# Ranking substitutions in a minibinder against a bacterial adenylate cyclase

Target, a bacterial adenylate cyclase: MGVEIERKFLVDLKKIDLNSLKSTAIKQYYLLNEETRSIRLRISNKDAYLTIKTNKTPIKRNEYEYTIPIQEALTLAADFKDKDHIEKTRYFYDHKDHLWEIDVFHSKNSGLVVAEIELLSEDESFEKPEWIKEEVTNDTRYLNANLVKHPFSEW

Starting minibinder: QSALLRFLQGLARGVPLAEARELHAEFVAEGRRNRAISTREQKRRFEAQAAALGDILLDVFRDWDEERERRRR

Co-folded model of the target and the binder:
Amino acid sequence: MGVEIERKFLVDLKKIDLNSLKSTAIKQYYLLNEETRSIRLRISNKDAYLTIKTNKTPIKRNEYEYTIPIQEALTLAADFKDKDHIEKTRYFYDHKDHLWEIDVFHSKNSGLVVAEIELLSEDESFEKPEWIKEEVTNDTRYLNANLVKHPFSEW
Amino acid sequence: QSALLRFLQGLARGVPLAEARELHAEFVAEGRRNRAISTREQKRRFEAQAAALGDILLDVFRDWDEERERRRR
Repeated sequence: MGVEIERKFLVDLKKIDLNSLKSTAIKQYYLLNEETRSIRLRISNKDAYLTIKTNKTPIKRNEYEYTIPIQEALTLAADFKDKDHIEKTRYFYDHKDHLWEIDVFHSKNSGLVVAEIELLSEDESFEKPEWIKEEVTNDTRYLNANLVKHPFSEW
Repeated sequence: QSALLRFLQGLARGVPLAEARELHAEFVAEGRRNRAISTREQKRRFEAQAAALGDILLDVFRDWDEERERRRR
């Protein structure tokens, strides 16, 4: 729980071998998806999380995360089977004491690859890997909550 | 089937506030029953997190109910 500070970048896939990285499949379902608050169910491997985001600027958001039993999450997800959701594979890349998360999107967002780094403060410095392209941190089209409403395939 | 699952299903279905209050009460009661297996500190943190989640969910239903009342006018 707490404030989330992230920077987001596009990825030059010619400069990184994703096959050598640890990864996890992610499915995300939005139970509530409003401008000022959202409730998201995320299923990743055998873990499930409920994430609540409230009352924030695009850079600073109050975030609450709640672990739920995987079998109950799967039951809930089945209730949403006919609704739009996010499908992606997240790859983990360690670079000079920072963990990068590289998301390769699937389904209606196929072709989109976004790397994220979570920071302890807005001023925290970090070394950019060679595969980093344009920073898209403030481009709200790349928010998962917005990608579910307006998929990359429709840009 | 846990009280949390039923509460979240109620959210997904947009149930009336009266039903949401019942779901909330069941969720709170379930949280109290589950605390017996935790240390005193873990119990306090778990109860605070569960209470916050329940309040946020109930606030969503309150907002929806107020919006429906405004639209009836």

All structures, and all verdicts on whether a substitution strengthens, weakens or preserves binding, are computed rather than measured.

## F27N

Compared with the starting design, which is the running best, the F27N mutant shows a predicted loss of affinity. Phe27, in binder helix 2, has no steady target contact, yet the mutant cannot be placed confidently on the target. A small polar asparagine may support the binder's own helix packing less well than an aromatic ring.

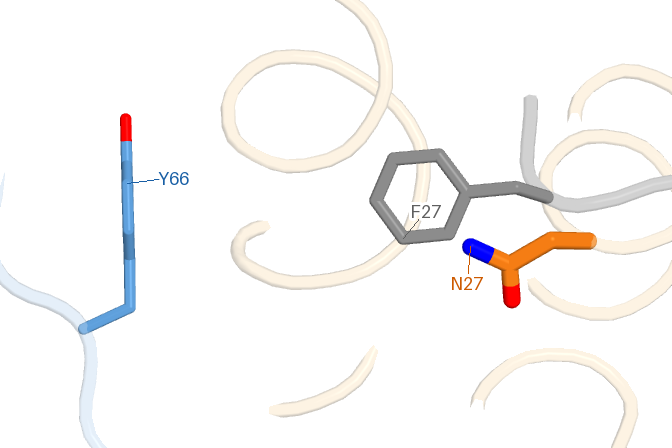
F27N near target Tyr66, with the old side chain in gray, the new one in orange and the target in blue. Throughout, dashed lines are the polar contacts of just the one model drawn; the text follows the consensus of the predictions, so the two can differ.

## F46Y

For F46Y, predicted affinity is similar to that of the running best. Neither ring makes a lasting target contact from this position in binder helix 3, so the added hydroxyl seems to offer nothing. The substitution is not kept.

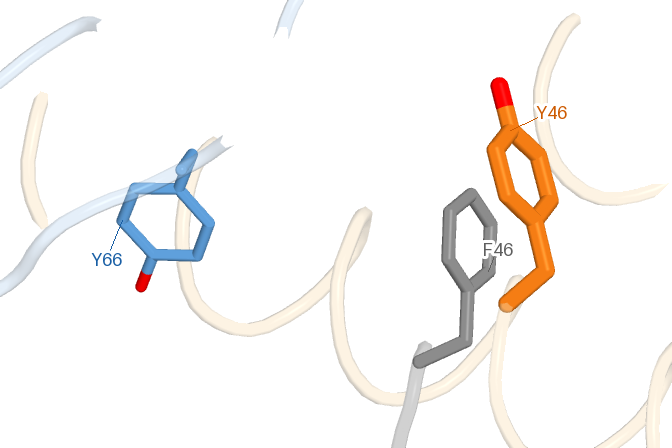
F46Y near target Tyr66.

## L8D

After L8D, the binder is expected to hold the target more loosely than the running best does. Leu8, in binder helix 1, nestles against target Leu31, Leu50 and Leu76, whereas the mutant has no reliable binding mode. Burying a carboxylate among leucines probably strips it of water without supplying a polar partner.

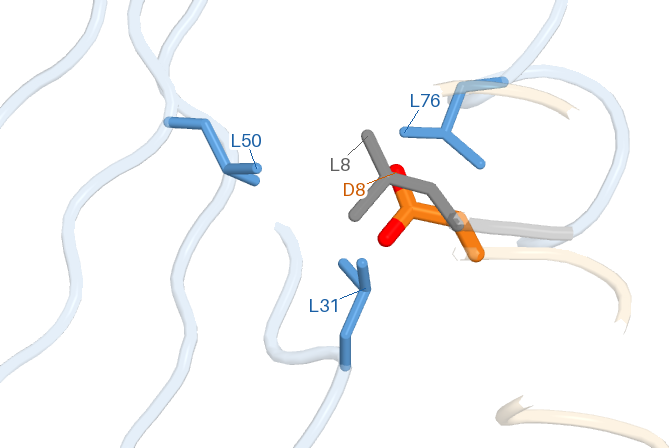
L8D with target Leu31, Leu50 and Leu76.

## G10L, V60A and D63R

Relative to the running best, the binder carrying G10L, V60A and D63R loses predicted affinity. Binder Gly10 has no steady target contact, but Val60 rests against target Leu32 and Arg37, and binder Asp63 forms a salt bridge with that arginine. The mutant's placement is uncertain. Alanine offers less packing surface and arginine reverses the charge, but no single substitution can be blamed.

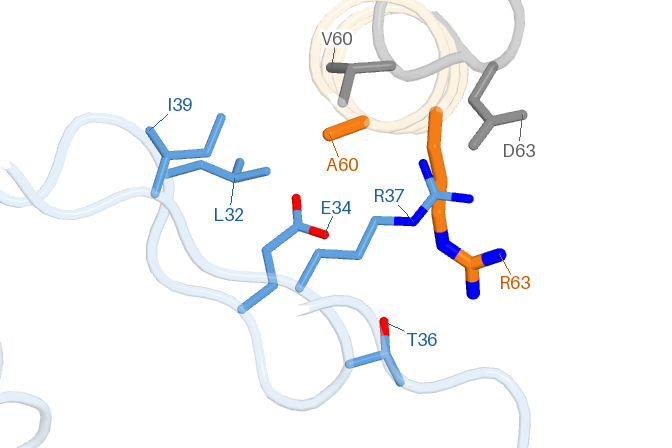
D63R and V60A with target Leu32, Glu34, Thr36, Arg37 and Ile39.

## A52V

For A52V, predicted affinity is higher than that of the running best. In binder helix 3, Ala52 makes no steady target contact, whereas valine reaches target Tyr64. Its extra methyl groups plausibly fill a gap beside the ring. Binder Asp59 also gains a salt bridge with target Lys56. A52V is carried forward in the new running best.

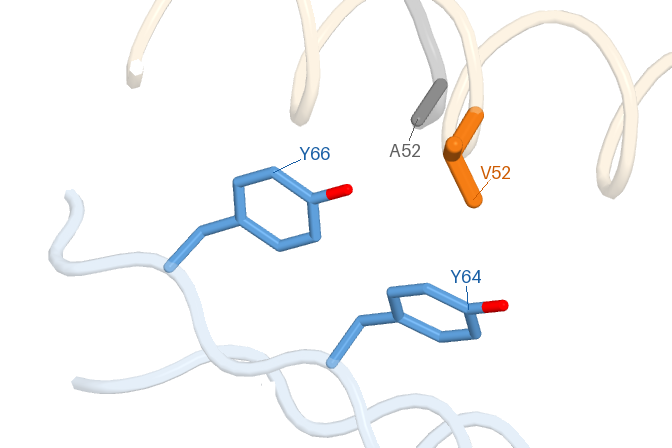
A52V with target Tyr64 and Tyr66.

## L8W, A50W and V52M

With L8W, A50W and V52M, the modelled grip is looser than that of the running best. Binder Trp8 keeps target Leu31 and Leu76 but trades Leu50 for Phe80. Binder Trp50 reaches target Tyr66, and binder Met52 stays against target Tyr64.

However, the binder shifts, and its Ile56, Asp59 and Val60 lose contact with target Tyr64, Lys56 and Arg37, respectively. The combined bulk may keep helix 3 from seating as before.

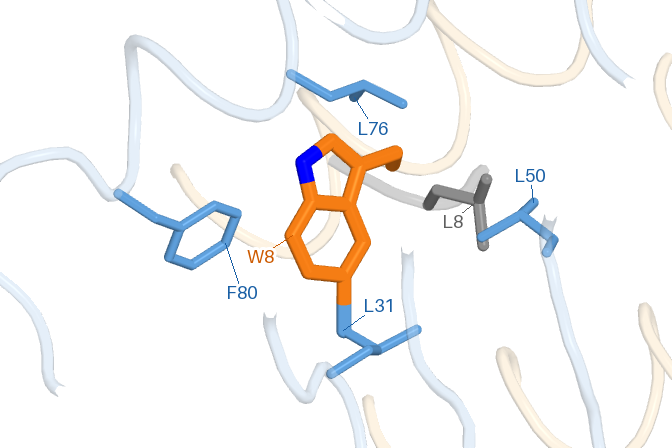
L8W with target Leu31, Leu50, Leu76 and Phe80.

## L4G, L5V and D63P

Against the running best, the mutant carrying L4G, L5V and D63P shows a large predicted loss of affinity. Beforehand, binder Leu4 grazes target Ile68, binder Leu5 lies against target Glu72, Thr75 and Leu76, and binder Asp63 pairs with target Arg37. No dependable complex emerges for the mutant. Smaller side chains could reduce packing, and glycine and proline both tend to destabilize helices, but these effects cannot be separated here.

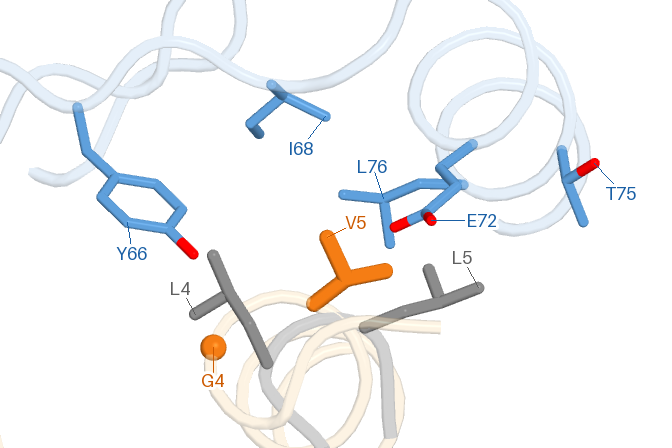
L5V and L4G with target Tyr66, Ile68, Glu72, Thr75 and Leu76.

## L53R

For L53R, computed affinity is far lower than that of the running best. Leu53, in binder helix 3, covers Leu50, Ile52 and Tyr66 on the target's strands. With arginine, the binder has no confident placement, probably because this nonpolar patch cannot compensate for a buried charge.

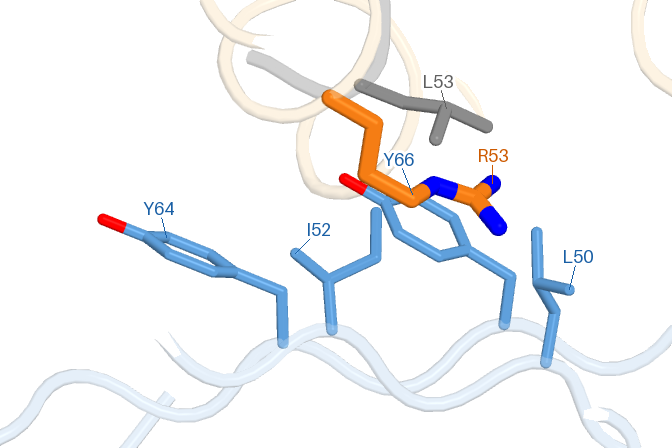
L53R, overlaid on the earlier design's pose, with target Leu50, Ile52, Tyr64 and Tyr66.

## L11A

After L11A, the binder is predicted to hold on about as tightly as the running best. Alanine gives up the contact that binder Leu11 makes with target Leu31. Elsewhere, binder Leu57 gains target Ile39, while binder Asp59 loses its bridge to target Lys56. The leucine appears dispensable, but the substitution is not kept.

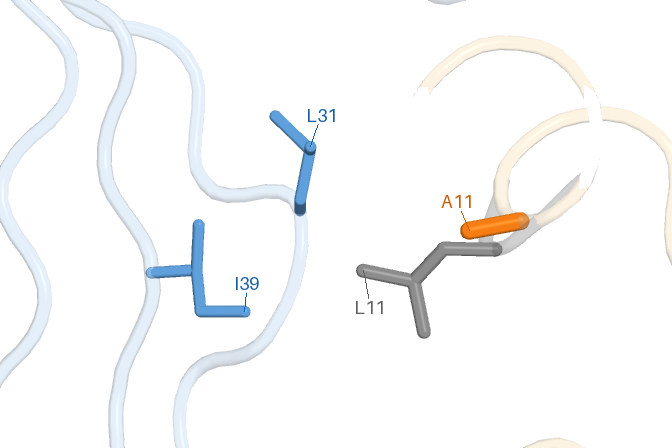
L11A with target Leu31 and Ile39.

## W64I

Compared with the running best, the W64I mutant shows a drop in predicted affinity. Binder Trp64 only brushes target Leu32 and Glu34, yet with isoleucine the binding mode becomes uncertain. Such light contacts do not readily explain the result.

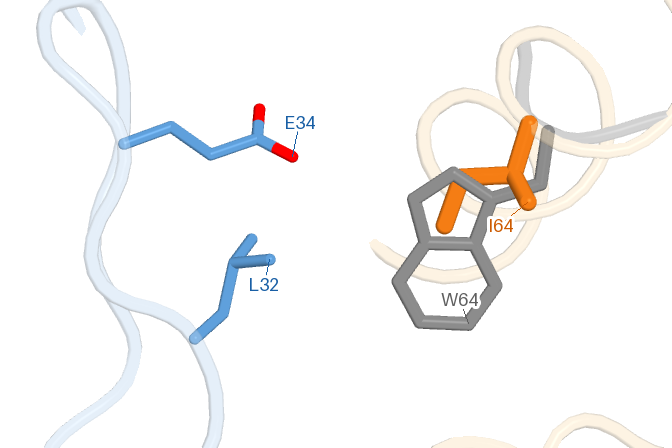
W64I, overlaid on the earlier design's pose, with target Leu32 and Glu34.

## V60E

For V60E, expected affinity is lower than that of the running best. Binder Val60 sits against target Leu32 and Arg37, and the mutant cannot be positioned reliably. Although glutamate could in principle pair with the arginine, this site seems to prefer nonpolar packing.

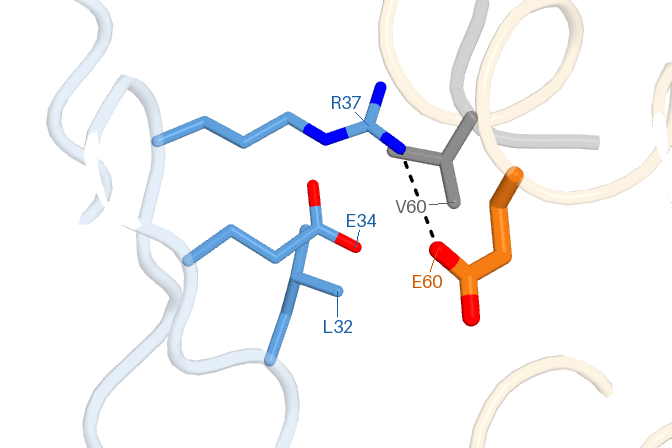
V60E with target Leu32, Glu34 and Arg37.

## L53K

After L53K, the binder is predicted to hold the target far more loosely than the running best does. Without binder Leu53 against target Leu50, Ile52 and Tyr66, no convincing complex forms. Lysine thus echoes arginine, supporting the inference that this patch tolerates positive charge poorly.

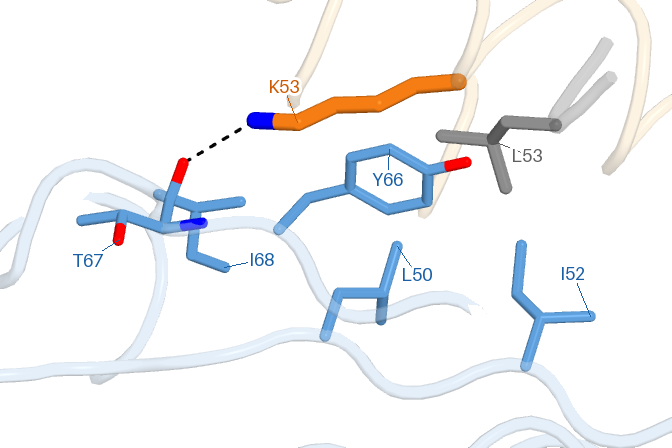
L53K with target Leu50, Ile52, Tyr66, Thr67 and Ile68.

## R44E and E69D

Relative to the running best, the binder carrying R44E and E69D shows essentially no change in predicted affinity. Neither position in binder helix 3 engages the target steadily, before or after, which probably explains why even a charge reversal is tolerated. Neither substitution is kept.

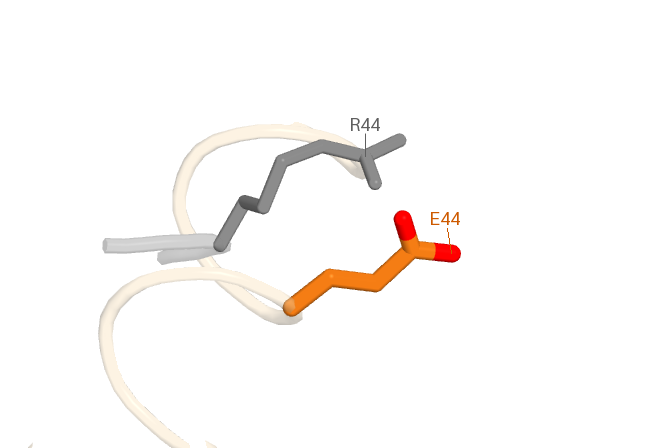
R44E, with no target residue close enough to be drawn.

## S2N, L5D and D59Y

For S2N, L5D and D59Y together, modelled affinity falls far below that of the running best. All three positions have partners: binder Ser2 hydrogen-bonds to target Glu72, binder Leu5 leans on target Glu72, Thr75 and Leu76, and binder Asp59 pairs with target Lys56. The mutant has no trustworthy placement. An aspartate beside target Glu72 may be repelled, and tyrosine cannot keep a salt bridge, though each substitution's share is unknown.

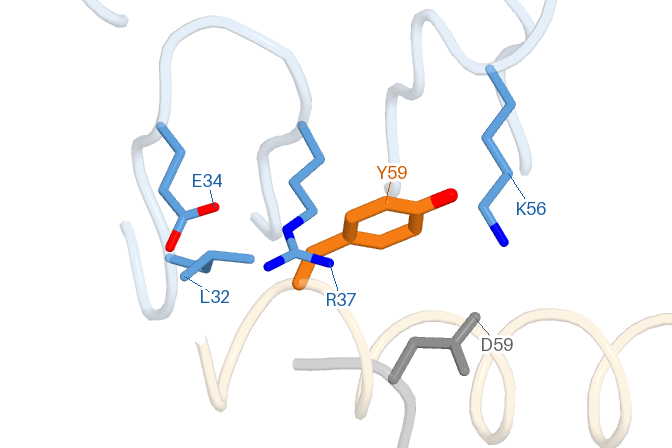
D59Y, overlaid on the earlier design's pose, with target Leu32, Glu34, Arg37 and Lys56.

## A20G and Q49F

After A20G and Q49F, the binder is predicted to hold the target far more tightly than the running best does. Binder Gln49 touches target Tyr66 and makes a backbone hydrogen bond with it. Phenylalanine instead spreads across target Leu50, Ile52, Tyr64, Glu65 and Tyr66, a largely hydrophobic surface suited to a broad ring.

Binder Leu4 and Phe46 also gain target Tyr66, and binder Leu11 gains target Phe80. Meanwhile, binder Ile56 leaves target Ile52 and Tyr64, and binder Asp59 loses target Lys56. Binder position 20 has no steady target contact either way, so Q49F is the likelier cause, though it is not tested alone. Both substitutions are carried forward.

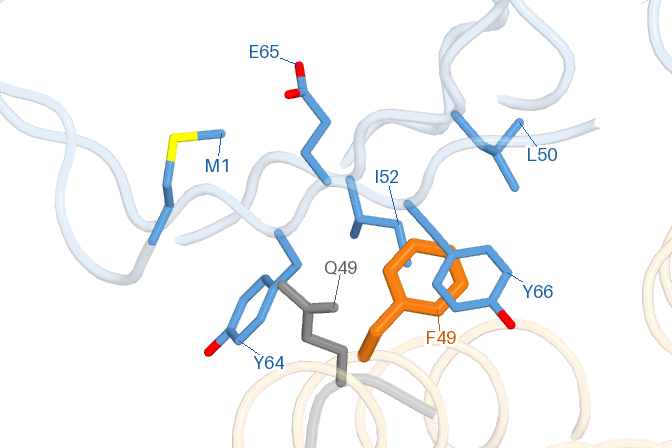
Q49F with target Met1, Leu50, Ile52, Tyr64, Glu65 and Tyr66.

## L11F, R35P and D63R

Compared with the running best, the binder carrying L11F, R35P and D63R gains predicted affinity. Binder Leu11 fits against target Leu31 and Phe80, while phenylalanine only skims target Leu31 and Leu32. Position 35, in a binder loop, has no steady target contact with either side chain. Binder Asp63 by now lacks a steady partner, and arginine forms a salt bridge with target Glu34, despite lying near the like charge of target Arg37.

Elsewhere, binder Ile56 gains target Ile39, while binder Gln9 and Ala12 lose target Asp79 and Phe80, respectively. The new bridge may help, but D63R is never isolated and also appears in an earlier, lower-ranked combination. All three substitutions are carried forward.

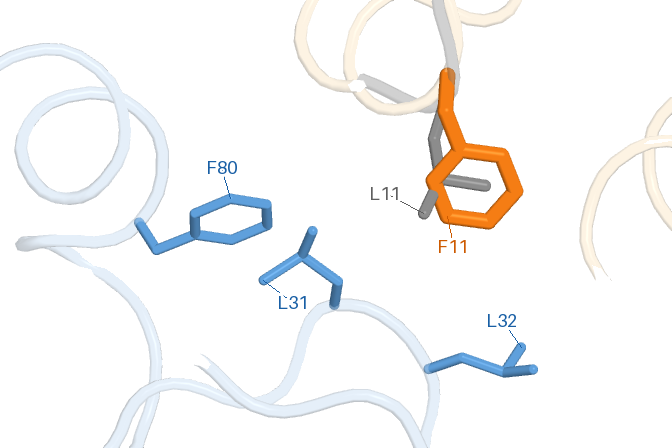
L11F with target Leu31, Leu32 and Phe80.

## L53K and I56L

For L53K with I56L, predicted affinity is far lower than that of the running best. Binder Lys53 keeps leucine's contact with target Ile52 and adds Tyr64, while binder Leu56 keeps target Arg37 and Ile39 and adds Leu32. Binder Ala12 regains target Phe80, and binder Arg13 pairs with target Asp79.

On the other hand, binder Ser2 loses its backbone hydrogen bond to target Glu72, and binder Phe27 and Phe46 leave target Tyr66. Given the earlier result for L53K alone, lysine is the likely culprit: added contacts need not repay the cost of burying a charge.

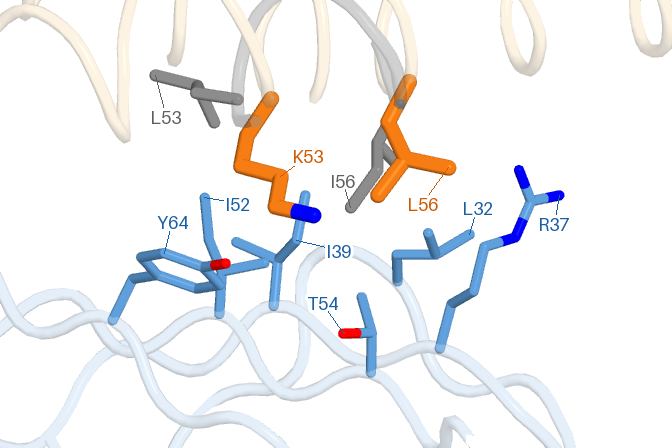
I56L and L53K with target Leu32, Arg37, Ile39, Ile52, Thr54 and Tyr64.

## L5A, F11I and F49Y

After L5A, F11I and F49Y, the expected grip is looser than that of the running best. Binder Ala5 hardly reaches target Glu72 and Leu76, which leucine covers, whereas binder Ile11 replaces phenylalanine's light touch with packing against target Leu31 and Phe80. Binder Tyr49 keeps most ring contacts but swaps packing against target Leu50 for a hydrogen bond to its backbone.

Binder Leu4, Gln9 and Ala12 gain target Leu50, Asp79 and Phe80, respectively, while binder Ala48 and Ile56 lose target Tyr64 and Ile39. Reduced packing at binder position 5 or a buried hydroxyl at 49 could outweigh the gains. None of the three is kept.

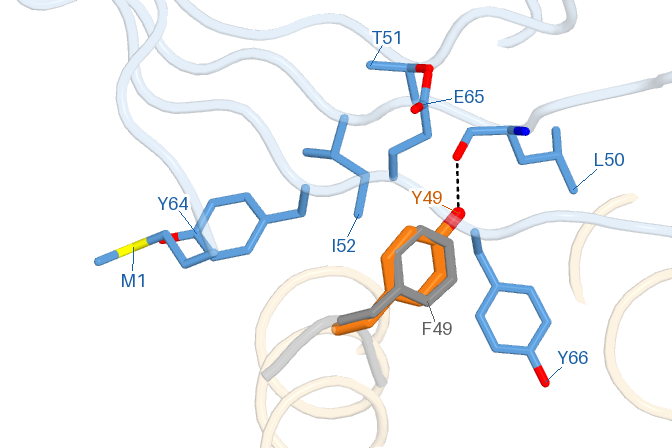
F49Y with target Met1, Leu50, Thr51, Ile52, Tyr64, Glu65 and Tyr66.

## The final design

The best design overall carries L11F, A20G, R35P, Q49F, A52V and D63R. Its predicted binding ranks far above that of the start, and its interface is modelled with confidence.

Final sequence: QSALLRFLQGFARGVPLAEGRELHAEFVAEGRRNPAISTREQKRRFEAFAAVLGDILLDVFRRWDEERERRRR

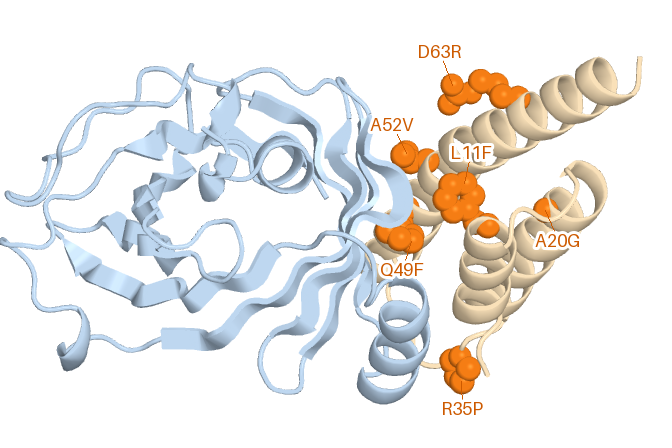
The whole final complex, with the target in pale blue, the binder in pale orange and the side chains that differ from the start as orange spheres.

## What this target wants from a binder

The predictions favor nonpolar coverage of target Leu50, Ile52, Tyr64 and Tyr66 by binder helix 3, with phenylalanine at 49, a compact valine at 52 and leucine at 53. In binder helix 1, they favor leucines at 5 and 8, which share target Leu76 and reach target Glu72 and Leu31, respectively.

Toward the edges, the favored design keeps binder Val60 against target Leu32 and retains binder Phe27 and Trp64. Its polar contacts join binder Ser2, Asp59 and Arg63 to target Glu72, Arg37 and Glu34, respectively, although their separate value is untested. Binder positions 11, 44, 46 and 69 tolerate some change.

The predictions most clearly disfavor positive charge at binder position 53, followed by acidic side chains at 8 or 60. Combined substitutions also suggest avoiding a smaller or charged residue at 5, helix breakers at 4 and 63, and several bulky additions to the interface at once.